User: What surface of the target does this minibinder cover? The target is a TniQ family protein from Gammaproteobacteria.

Target sequence: MRCFPVPYPDELIYSLVARAGIRSAITSSKQLLDEVYGDRKVIATIDLPSHLSSISEQLVNTGRFDVQQLIYEHTMFPIYAPFVDESIRVRAMERMEHCAKGSVHLMLGAPASIVKTSDDFCVCPACVAEQKQKFGESYWSRLWFLPSLPYCPEHGLLNKSTTSYHDSRHTYHACGRIQCQPFLCNHQNITAQRFAYLALMNPLMILVKIIKLRWIHILSYDQMVSRKINNQTTRCANSIFYTTLFTNSAPNYT

Starting binder: GRRMSEGELEQAKSDLKSVIRQVKRLGQVDEEFRENVRELRQLYRRGFPEDREYFESLFDELDRLM

Folding the sequences together gives this model.
Amino acid sequence: MRCFPVPYPDELIYSLVARAGIRSAITSSKQLLDEVYGDRKVIATIDLPSHLSSISEQLVNTGRFDVQQLIYEHTMFPIYAPFVDESIRVRAMERMEHCAKGSVHLMLGAPASIVKTSDDFCVCPACVAEQKQKFGESYWSRLWFLPSLPYCPEHGLLNKSTTSYHDSRHTYHACGRIQCQPFLCNHQNITAQRFAYLALMNPLMILVKIIKLRWIHILSYDQMVSRKINNQTTRCANSIFYTTLFTNSAPNYT
Amino acid sequence: GRRMSEGELEQAKSDLKSVIRQVKRLGQVDEEFRENVRELRQLYRRGFPEDREYFESLFDELDRLM
């Protein structure tokens, strides 16, 4: 595809493809899929897209954006990656690189166990103002799609669309072309959202910290407890440390 | 302490290898990361004394990447 855009900081792949369509004046959703991927059946996925080898190839002249960089800087993968084994992590990255046969969401333990209320677009108006000032246009930031909480970690409030991206599963909607409104939200676990934000911004430090906390827990466990319980402890330690990291009380948040 | 299971040993190998891979992928470390690695190294020394030479070799590789 000629004139494929360079990703902005924290820009979702979904947003990058939407901007590519605008810049190339492509109005047909199927034509855009052909130009970007060579495959009209690709699903426009917000959080954990596949076919990232095609995106990396579009960016080859930059000498930057290999598939691993796209996964860690331009998808939601880093909020799930620390909580699964390396073998699952590698398999998920491989499926994100190519055609996703089977759900990457299920492999990563992403919200298969959590009932979603909607799949609406989210936007932070203050972030958009900053984006327009710095770059001359708005784009979808990973920071607005943190699970469980519709807060911008930098500005607090998100606006939410009445349009679901499931309504047009082959279409990439640019950030400036979706109308969003203020969203009223019940109080949520802000500690969990703050951890997910830190996982996006410093995935390396978050990974080592989760691993360290796992081994602190396992090594502090009394060996007088049966070995049967200890085999379960590895799985419980991952769940306990996940819960602790996401439920660490911030004195001011509940 | 207690003797680690085979599953725990395999998890420890996988965990440390994933840290090494992530440093190679992402490349940007800070002092907080280094502090956590030093603490993790001490945890491995306590938890896996029978495998110390193996794990120290991996921690040495990690140090060279930082």

Advisor: Its two helices cover a mostly helical surface. A hydrophobic strip runs from the target's Leu204 through Val208 and Ile211 to Trp215, with Tyr72 nearby and charged residues such as Glu86, Lys212 and Arg214 around it. Residues numbered below 50 here are the binder's, and the rest are the target's. All structures and outcomes come from computational predictions assessed at the interface, not from measurement.

User: What happens with Arg3 to Phe, Leu26 to Val, Leu40 to Lys and Leu43 to Lys? Arg3 has no steady contact. Leu26 touches the target's Tyr72, Pro203 and Leu204, Leu40 touches Ile211 and Lys212, and Leu43 touches Ile216 and Leu219.

Advisor: This design is predicted to bind far worse than the start, and no reliable pose emerges. Two new positive charges facing a hydrophobic strip and the target's Lys212 are plausible causes, though none is tested alone.

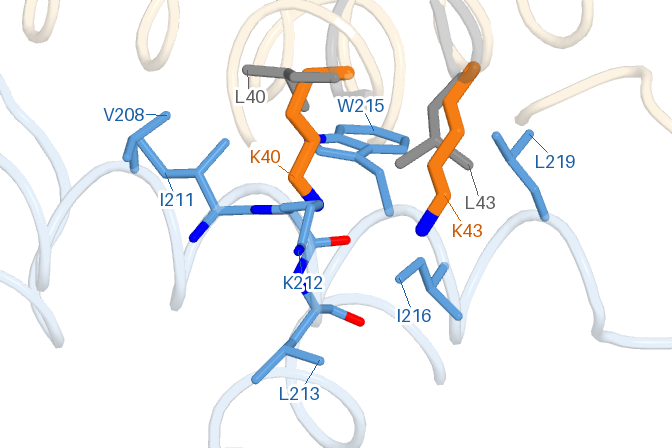
Leu40 to Lys and Leu43 to Lys, overlaid on the earlier pose near Ile211, Lys212, Ile216 and Leu219, with old side chains gray, new ones orange and target residues blue. Only one of the repeated predictions is pictured each time, with dashes for its possible hydrogen bonds; a bond that most other predictions lack is treated as absent in the text.

User: What about Glu32 to Arg? The glutamate, on helix 2, rests against the target's Met205.

Advisor: The replacement is predicted to be tolerated, without a gain, so the start remains the running best. Arg32 lies near the like charge of Lys209, but its flexible side chain may limit the repulsion.

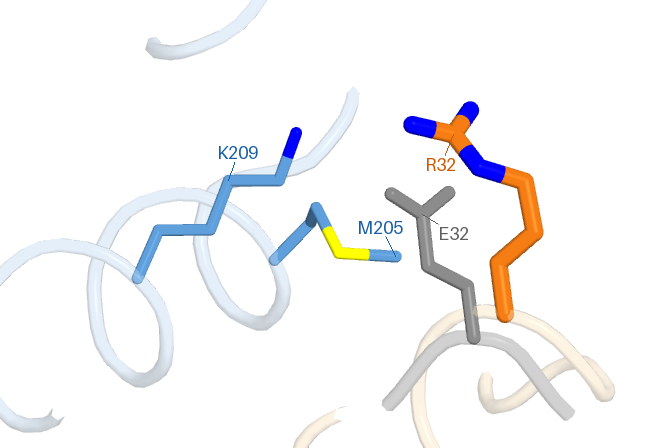
Glu32 to Arg, with the target's Met205 and Lys209.

User: And Glu32 to Gln with Leu40 to Gln, changing the contacts with Met205, Ile211 and Lys212?

Advisor: The pair is predicted to weaken binding and is dropped. Gln32 makes no steady contact, and Gln40 only grazes the strip. Since position 32 tolerates arginine, the lost leucine is the likelier cause: a polar amide covers hydrophobic surface poorly.

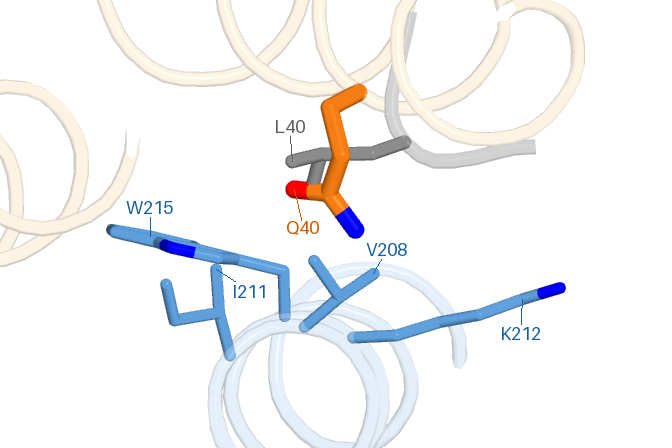
Leu40 to Gln, with the target's Val208, Ile211, Lys212 and Trp215.

User: How does Gln28 to Ser fare? This loop residue just brushes the target's Leu204.

Advisor: Predicted binding is essentially unchanged, and the start stays. Serine brushes Leu204 too, which suggests that the position contributes little.

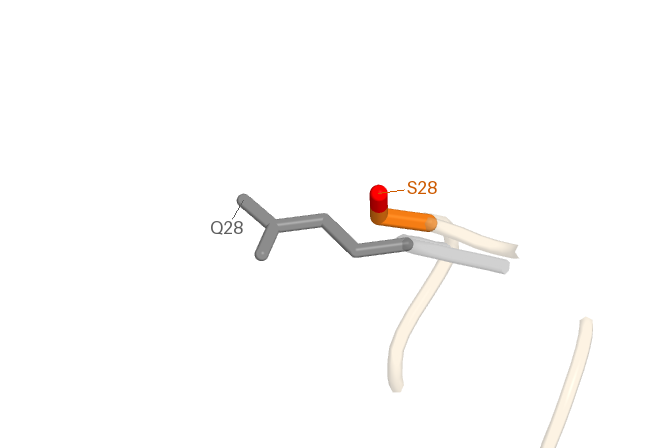
Gln28 to Ser, with no target residue close enough to draw.

User: What about Gln22 to Leu on helix 1? The glutamine hydrogen-bonds to the target's Tyr72 and lies against both it and Leu207.

Advisor: This is predicted to strengthen binding, and it becomes the running best. Leu22 keeps both neighbors and adds Leu204. Filling this hydrophobic patch is apparently worth more than the hydrogen bond.

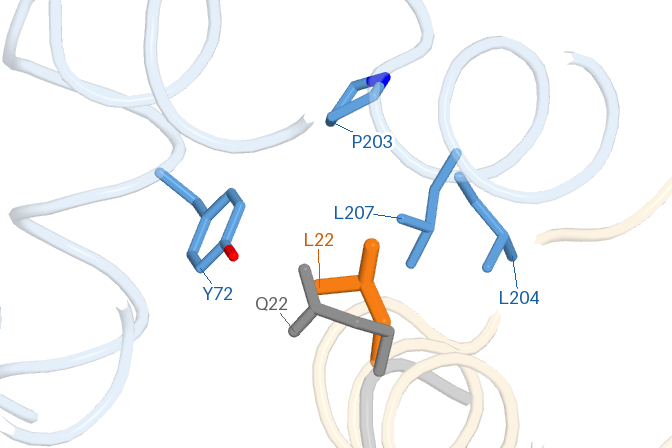
Gln22 to Leu, with the target's Tyr72, Pro203, Leu204 and Leu207.

User: Now take Arg25 to Gln with Leu26 to Phe. In the running best, Arg25 forms a salt bridge with the target's Asp66 and a hydrogen bond with Gln68, while Leu26 touches Tyr72 and Pro203.

Advisor: Together they are expected to enhance affinity, and both are carried forward. Gln25 hydrogen-bonds to the backbone of Gln68 and rests on Tyr72, while Phe26 spans Tyr72, Pro203 and Leu204. Better coverage around the tyrosine may outweigh the lost salt bridge, but the credit cannot be divided.

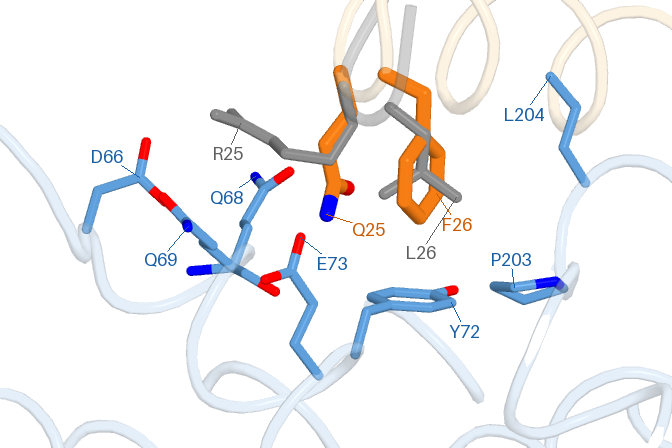
Arg25 to Gln and Leu26 to Phe, with the target's Asp66, Gln68, Tyr72, Pro203 and Leu204.

User: What of Arg3 to Lys, Ser18 to Ala, Val19 to Ile and Gly47 to Met? Arg3 has no lasting partner, and Ser18 touches the target's Glu86 and hydrogen-bonds to Arg89. Val19 skims Leu204, Leu207 and Ile211, and Gly47 skims Leu219.

Advisor: The set is predicted to stabilize the complex, so all four enter the running best. Ile19 settles against Val208 and Ile211, and Met47 reaches Trp215 and Leu219. Ala18 keeps only the Glu86 contact, and Lys3 stays free. The larger hydrophobic side chains probably fill gaps along the strip, although neither is tested alone.

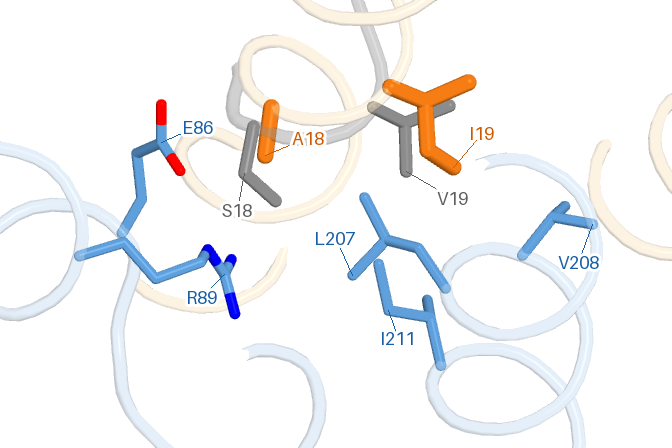
Ser18 to Ala and Val19 to Ile, with the target's Glu86, Arg89, Val208 and Ile211.

User: And Leu22 to Ile with Glu32 to Gly? Leu22 touches Tyr72, Leu204 and Leu207, and Glu32 now has a salt bridge to Lys209 as well as its Met205 contact.

Advisor: This design is predicted to bind worse and is set aside. Ile22 loses Tyr72, perhaps because it branches closer to the backbone. Gly32 loses the salt bridge and may loosen its helix, so either could be responsible.

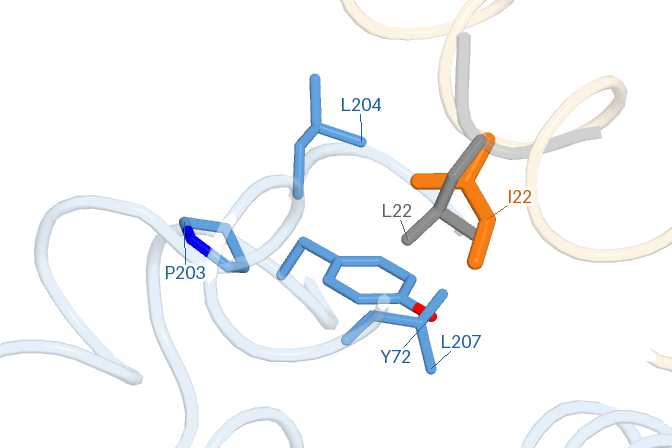
Leu22 to Ile, with the target's Tyr72, Leu204 and Leu207.

User: Consider Ala18 to Ser, Gln25 to Arg, Gln42 to Glu and Met47 to Gly. Ala18 touches Glu86, Gln25 touches Gln68 and Tyr72, Gln42 has no steady partner, and Met47 covers Trp215 and Leu219.

Advisor: These are expected to reduce affinity, so the running best stands. Ser18 regains its hydrogen bond to Arg89 and Arg25 its salt bridge to Asp66, while Glu42 stays free. However, Arg25 leaves Tyr72, and Gly47 only skims Leu219. The restored polar bonds apparently do not repay the lost packing.

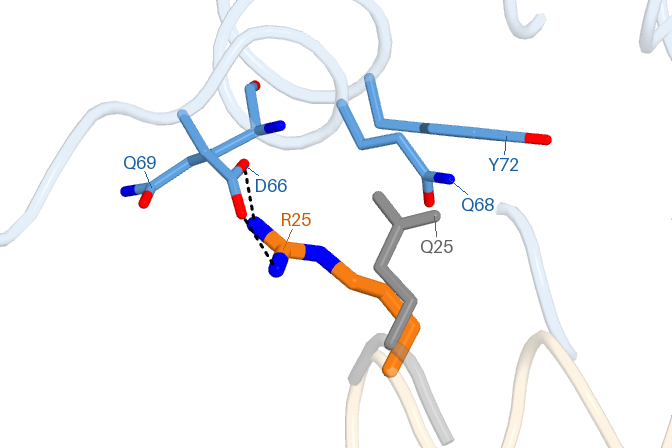
Gln25 to Arg, with the target's Asp66, Gln68, Gln69 and Tyr72.

User: What if Gln25 to Arg and Met47 to Gly come with Gln11 to Met and Leu22 to Gln? Gln11 hydrogen-bonds to the target's Asp85 and touches Trp215, and Leu22 sits in the Tyr72 patch.

Advisor: That is predicted to weaken binding sharply and is not kept. Met11 holds Trp215 but loses the hydrogen bond, and Gln22 touches only Leu207. Arg25 and Gly47 again give up packing, so the interface probably suffers at both ends.

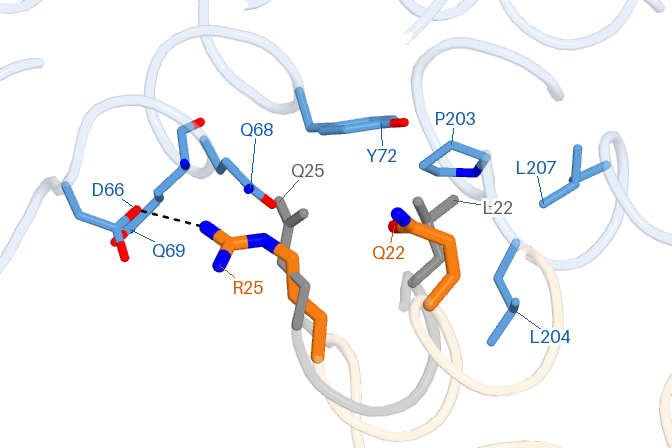
Leu22 to Gln and Gln25 to Arg, with the target's Asp66, Gln68, Tyr72, Leu204 and Leu207.

User: And Ala18 to Ser, Leu22 to Gln, Gln25 to Arg and Met47 to Gly, starting from those same contacts?

Advisor: The combination is predicted to be severely damaging and is also dropped. Gln22 touches Tyr72 and Leu207 but misses Leu204. Ser18 stays on Glu86, Arg25 pairs with Asp66, and Gly47 leaves Trp215. The design with Glu42 shares three of these replacements, keeps Leu22 and loses less, which supports the leucine's importance.

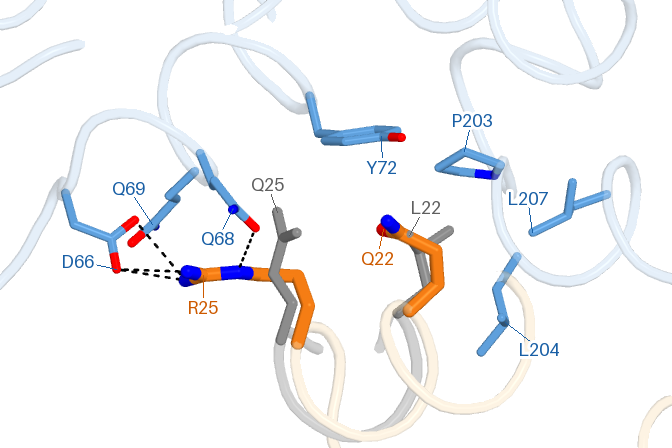
Leu22 to Gln and Gln25 to Arg, beside the target's Asp66, Gln68, Tyr72 and Leu207.

User: How about Glu32 to Asp with Asn36 to Lys? Glu32 meets Met205 and Lys209, while Asn36 touches Val208 and Lys209 and hydrogen-bonds to Lys212.

Advisor: They are predicted to destabilize the complex greatly, leaving no trustworthy pose and the running best unchanged. Lys36 would sit between two target lysines, where repulsion is likely, and the shorter Asp32 may reach its partners less well.

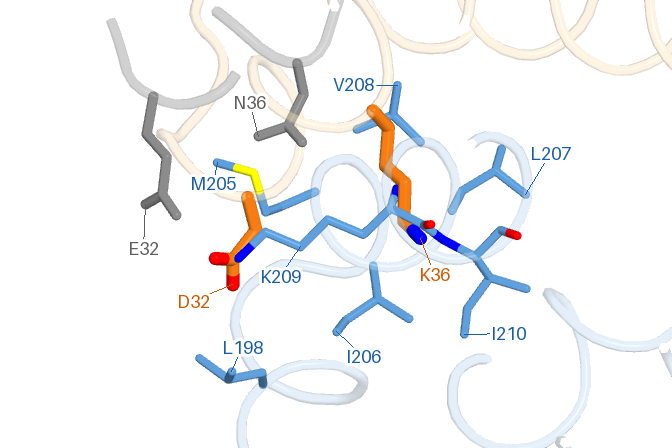
Glu32 to Asp and Asn36 to Lys, overlaid on the earlier pose near the target's Met205, Val208 and Lys209.

User: What about Ala12 to Arg, Leu22 to Lys, Glu39 to Thr and Arg46 to Tyr? Ala12 lies against Trp215, Leu22 fills its hydrophobic patch, Glu39 forms a salt bridge with Lys212, and Arg46 grazes Leu219.

Advisor: Far worse binding is predicted, with no dependable pose, and none is kept. Lys22 would bury a charge, Arg12 could crowd the tryptophan, and Thr39 cannot form the salt bridge. Any of these might contribute.

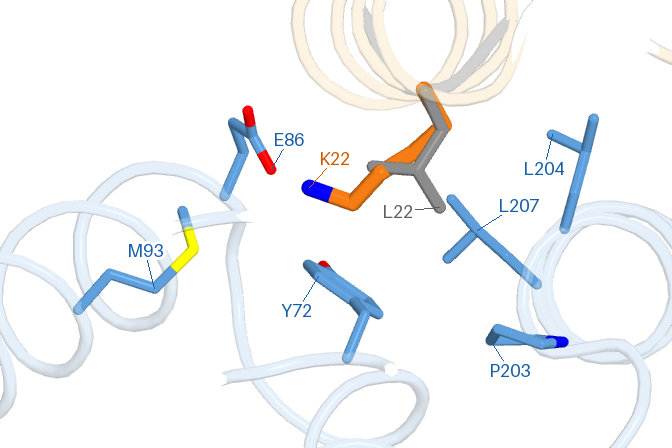
Leu22 to Lys, overlaid on the earlier pose near the target's Tyr72, Leu204 and Leu207.

User: What does Ala18 to Val do alone? The alanine touches the target's Glu86.

Advisor: It is expected to reduce affinity, so alanine stays. Val18 still touches Glu86, but the binder loses the Gln11 hydrogen bond to Asp85 and the Asp15 salt bridge to Arg214. A branched side chain may nudge helix 1 out of place.

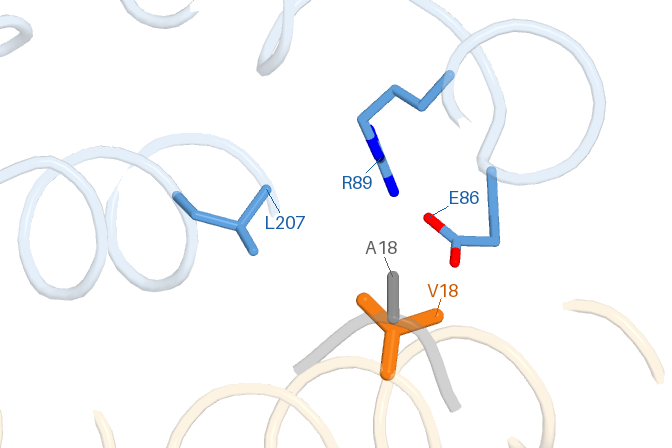
Ala18 to Val, with the target's Glu86, Arg89 and Leu207.

User: And Arg2 to Glu with Phe26 to Ser? Arg2, in the opening loop, forms a salt bridge with the target's Asp222, and Phe26 covers Tyr72 and Pro203.

Advisor: The pair is predicted to be damaging and is not carried forward. Glu2 leaves Asp222 and just brushes Ser226, while Ser26 only grazes Leu204. Both the charge reversal and the missing ring are plausible costs.

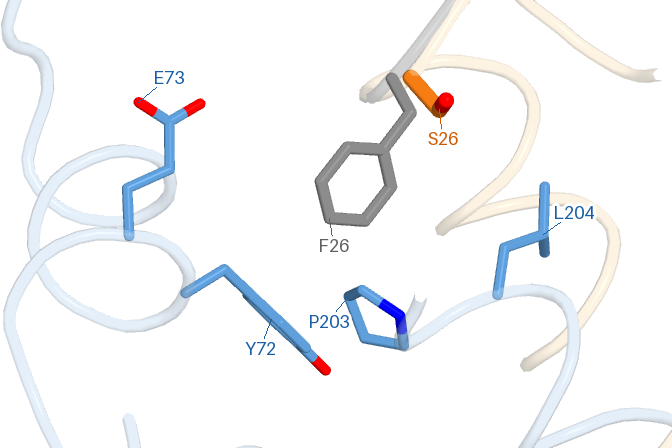
Phe26 to Ser, with the target's Tyr72, Pro203 and Leu204.

User: Take Arg2 to Met, Asp15 to Ser, Arg21 to Asp and Tyr44 to Trp. Arg2 pairs with Asp222. Asp15 touches Ile211, pairs with Arg214 and hydrogen-bonds to Trp215. Arg21 pairs with Glu86 close to Arg89, and Tyr44 skims Trp215.

Advisor: This design is predicted to bind much worse, so the running best holds. Met2 touches Leu219 and Asp222, Ser15 hydrogen-bonds to Glu86, Asp21 makes a backbone hydrogen bond with Gln68, and Trp44 meets Ile211 and Trp215. These contacts apparently cannot make up for the lost salt bridges and the Trp215 hydrogen bond.

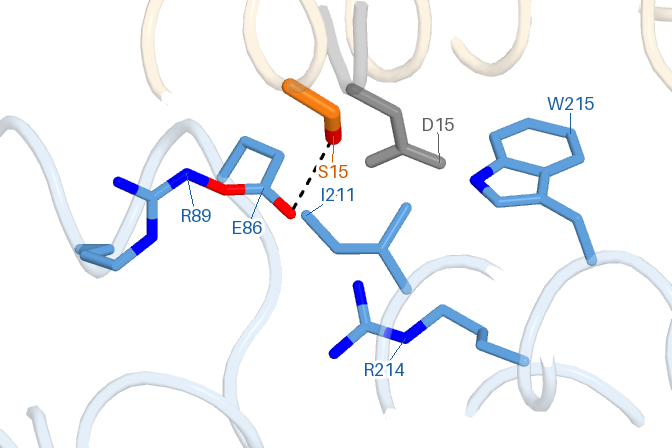
Asp15 to Ser, with the target's Glu86, Ile211, Arg214 and Trp215.

User: What about Asp15 to Leu with Asn36 to Trp? The aspartate bonds to Arg214 and Trp215, and the asparagine bonds to Lys212 beside Val208 and Lys209.

Advisor: They are predicted to weaken binding drastically, with no credible pose, and are dropped. Leucine cannot make the aspartate's polar bonds, and tryptophan may be too bulky for position 36. Added hydrophobicity seems to help only where the target has room and matching chemistry.

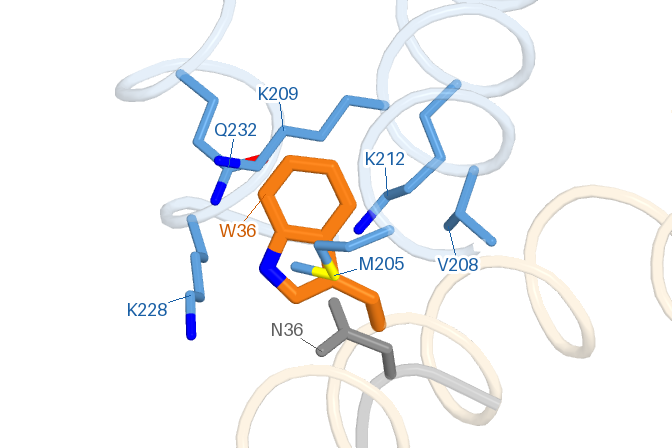
Asn36 to Trp, overlaid on the earlier pose near the target's Val208, Lys209 and Lys212.

User: Which design is best overall?

Advisor: The one carrying Arg3 to Lys, Ser18 to Ala, Val19 to Ile, Gln22 to Leu, Arg25 to Gln, Leu26 to Phe and Gly47 to Met. It is predicted to bind far better than the start, with a confidently modelled interface.

Final binder: GRKMSEGELEQAKSDLKAIIRLVKQFGQVDEEFRENVRELRQLYRRMFPEDREYFESLFDELDRLM

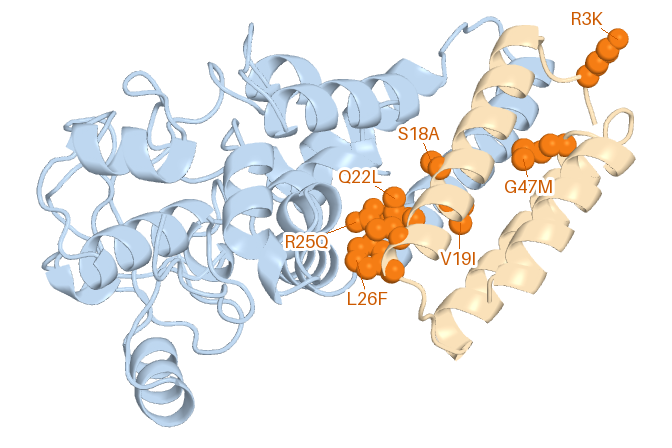
The whole final complex, with the target pale blue, the binder pale orange and side chains that differ from the start as orange spheres.

User: So what does this target want from a binder?

Advisor: The predictions favor hydrophobic cover along the strip. The clearest case is Leu22 against the target's Tyr72, Leu204 and Leu207. Phe26 and Gln25 pack around the tyrosine, Ile19, Phe33 and Leu40 cover the middle, and Met47 reaches Trp215 and Leu219.

They also favor keeping polar partners at the edges: the binder's Asp15 for Arg214 and Trp215, Asn36 and Glu39 for Lys212, Arg21 for Glu86, and Arg2 for Asp222. Most of these preferences are inferred from grouped replacements.

The predictions argue against polar or charged side chains at binder positions 22 and 40, a small one at 26, valine in place of the compact Ala18, and positive charge or bulk at 36.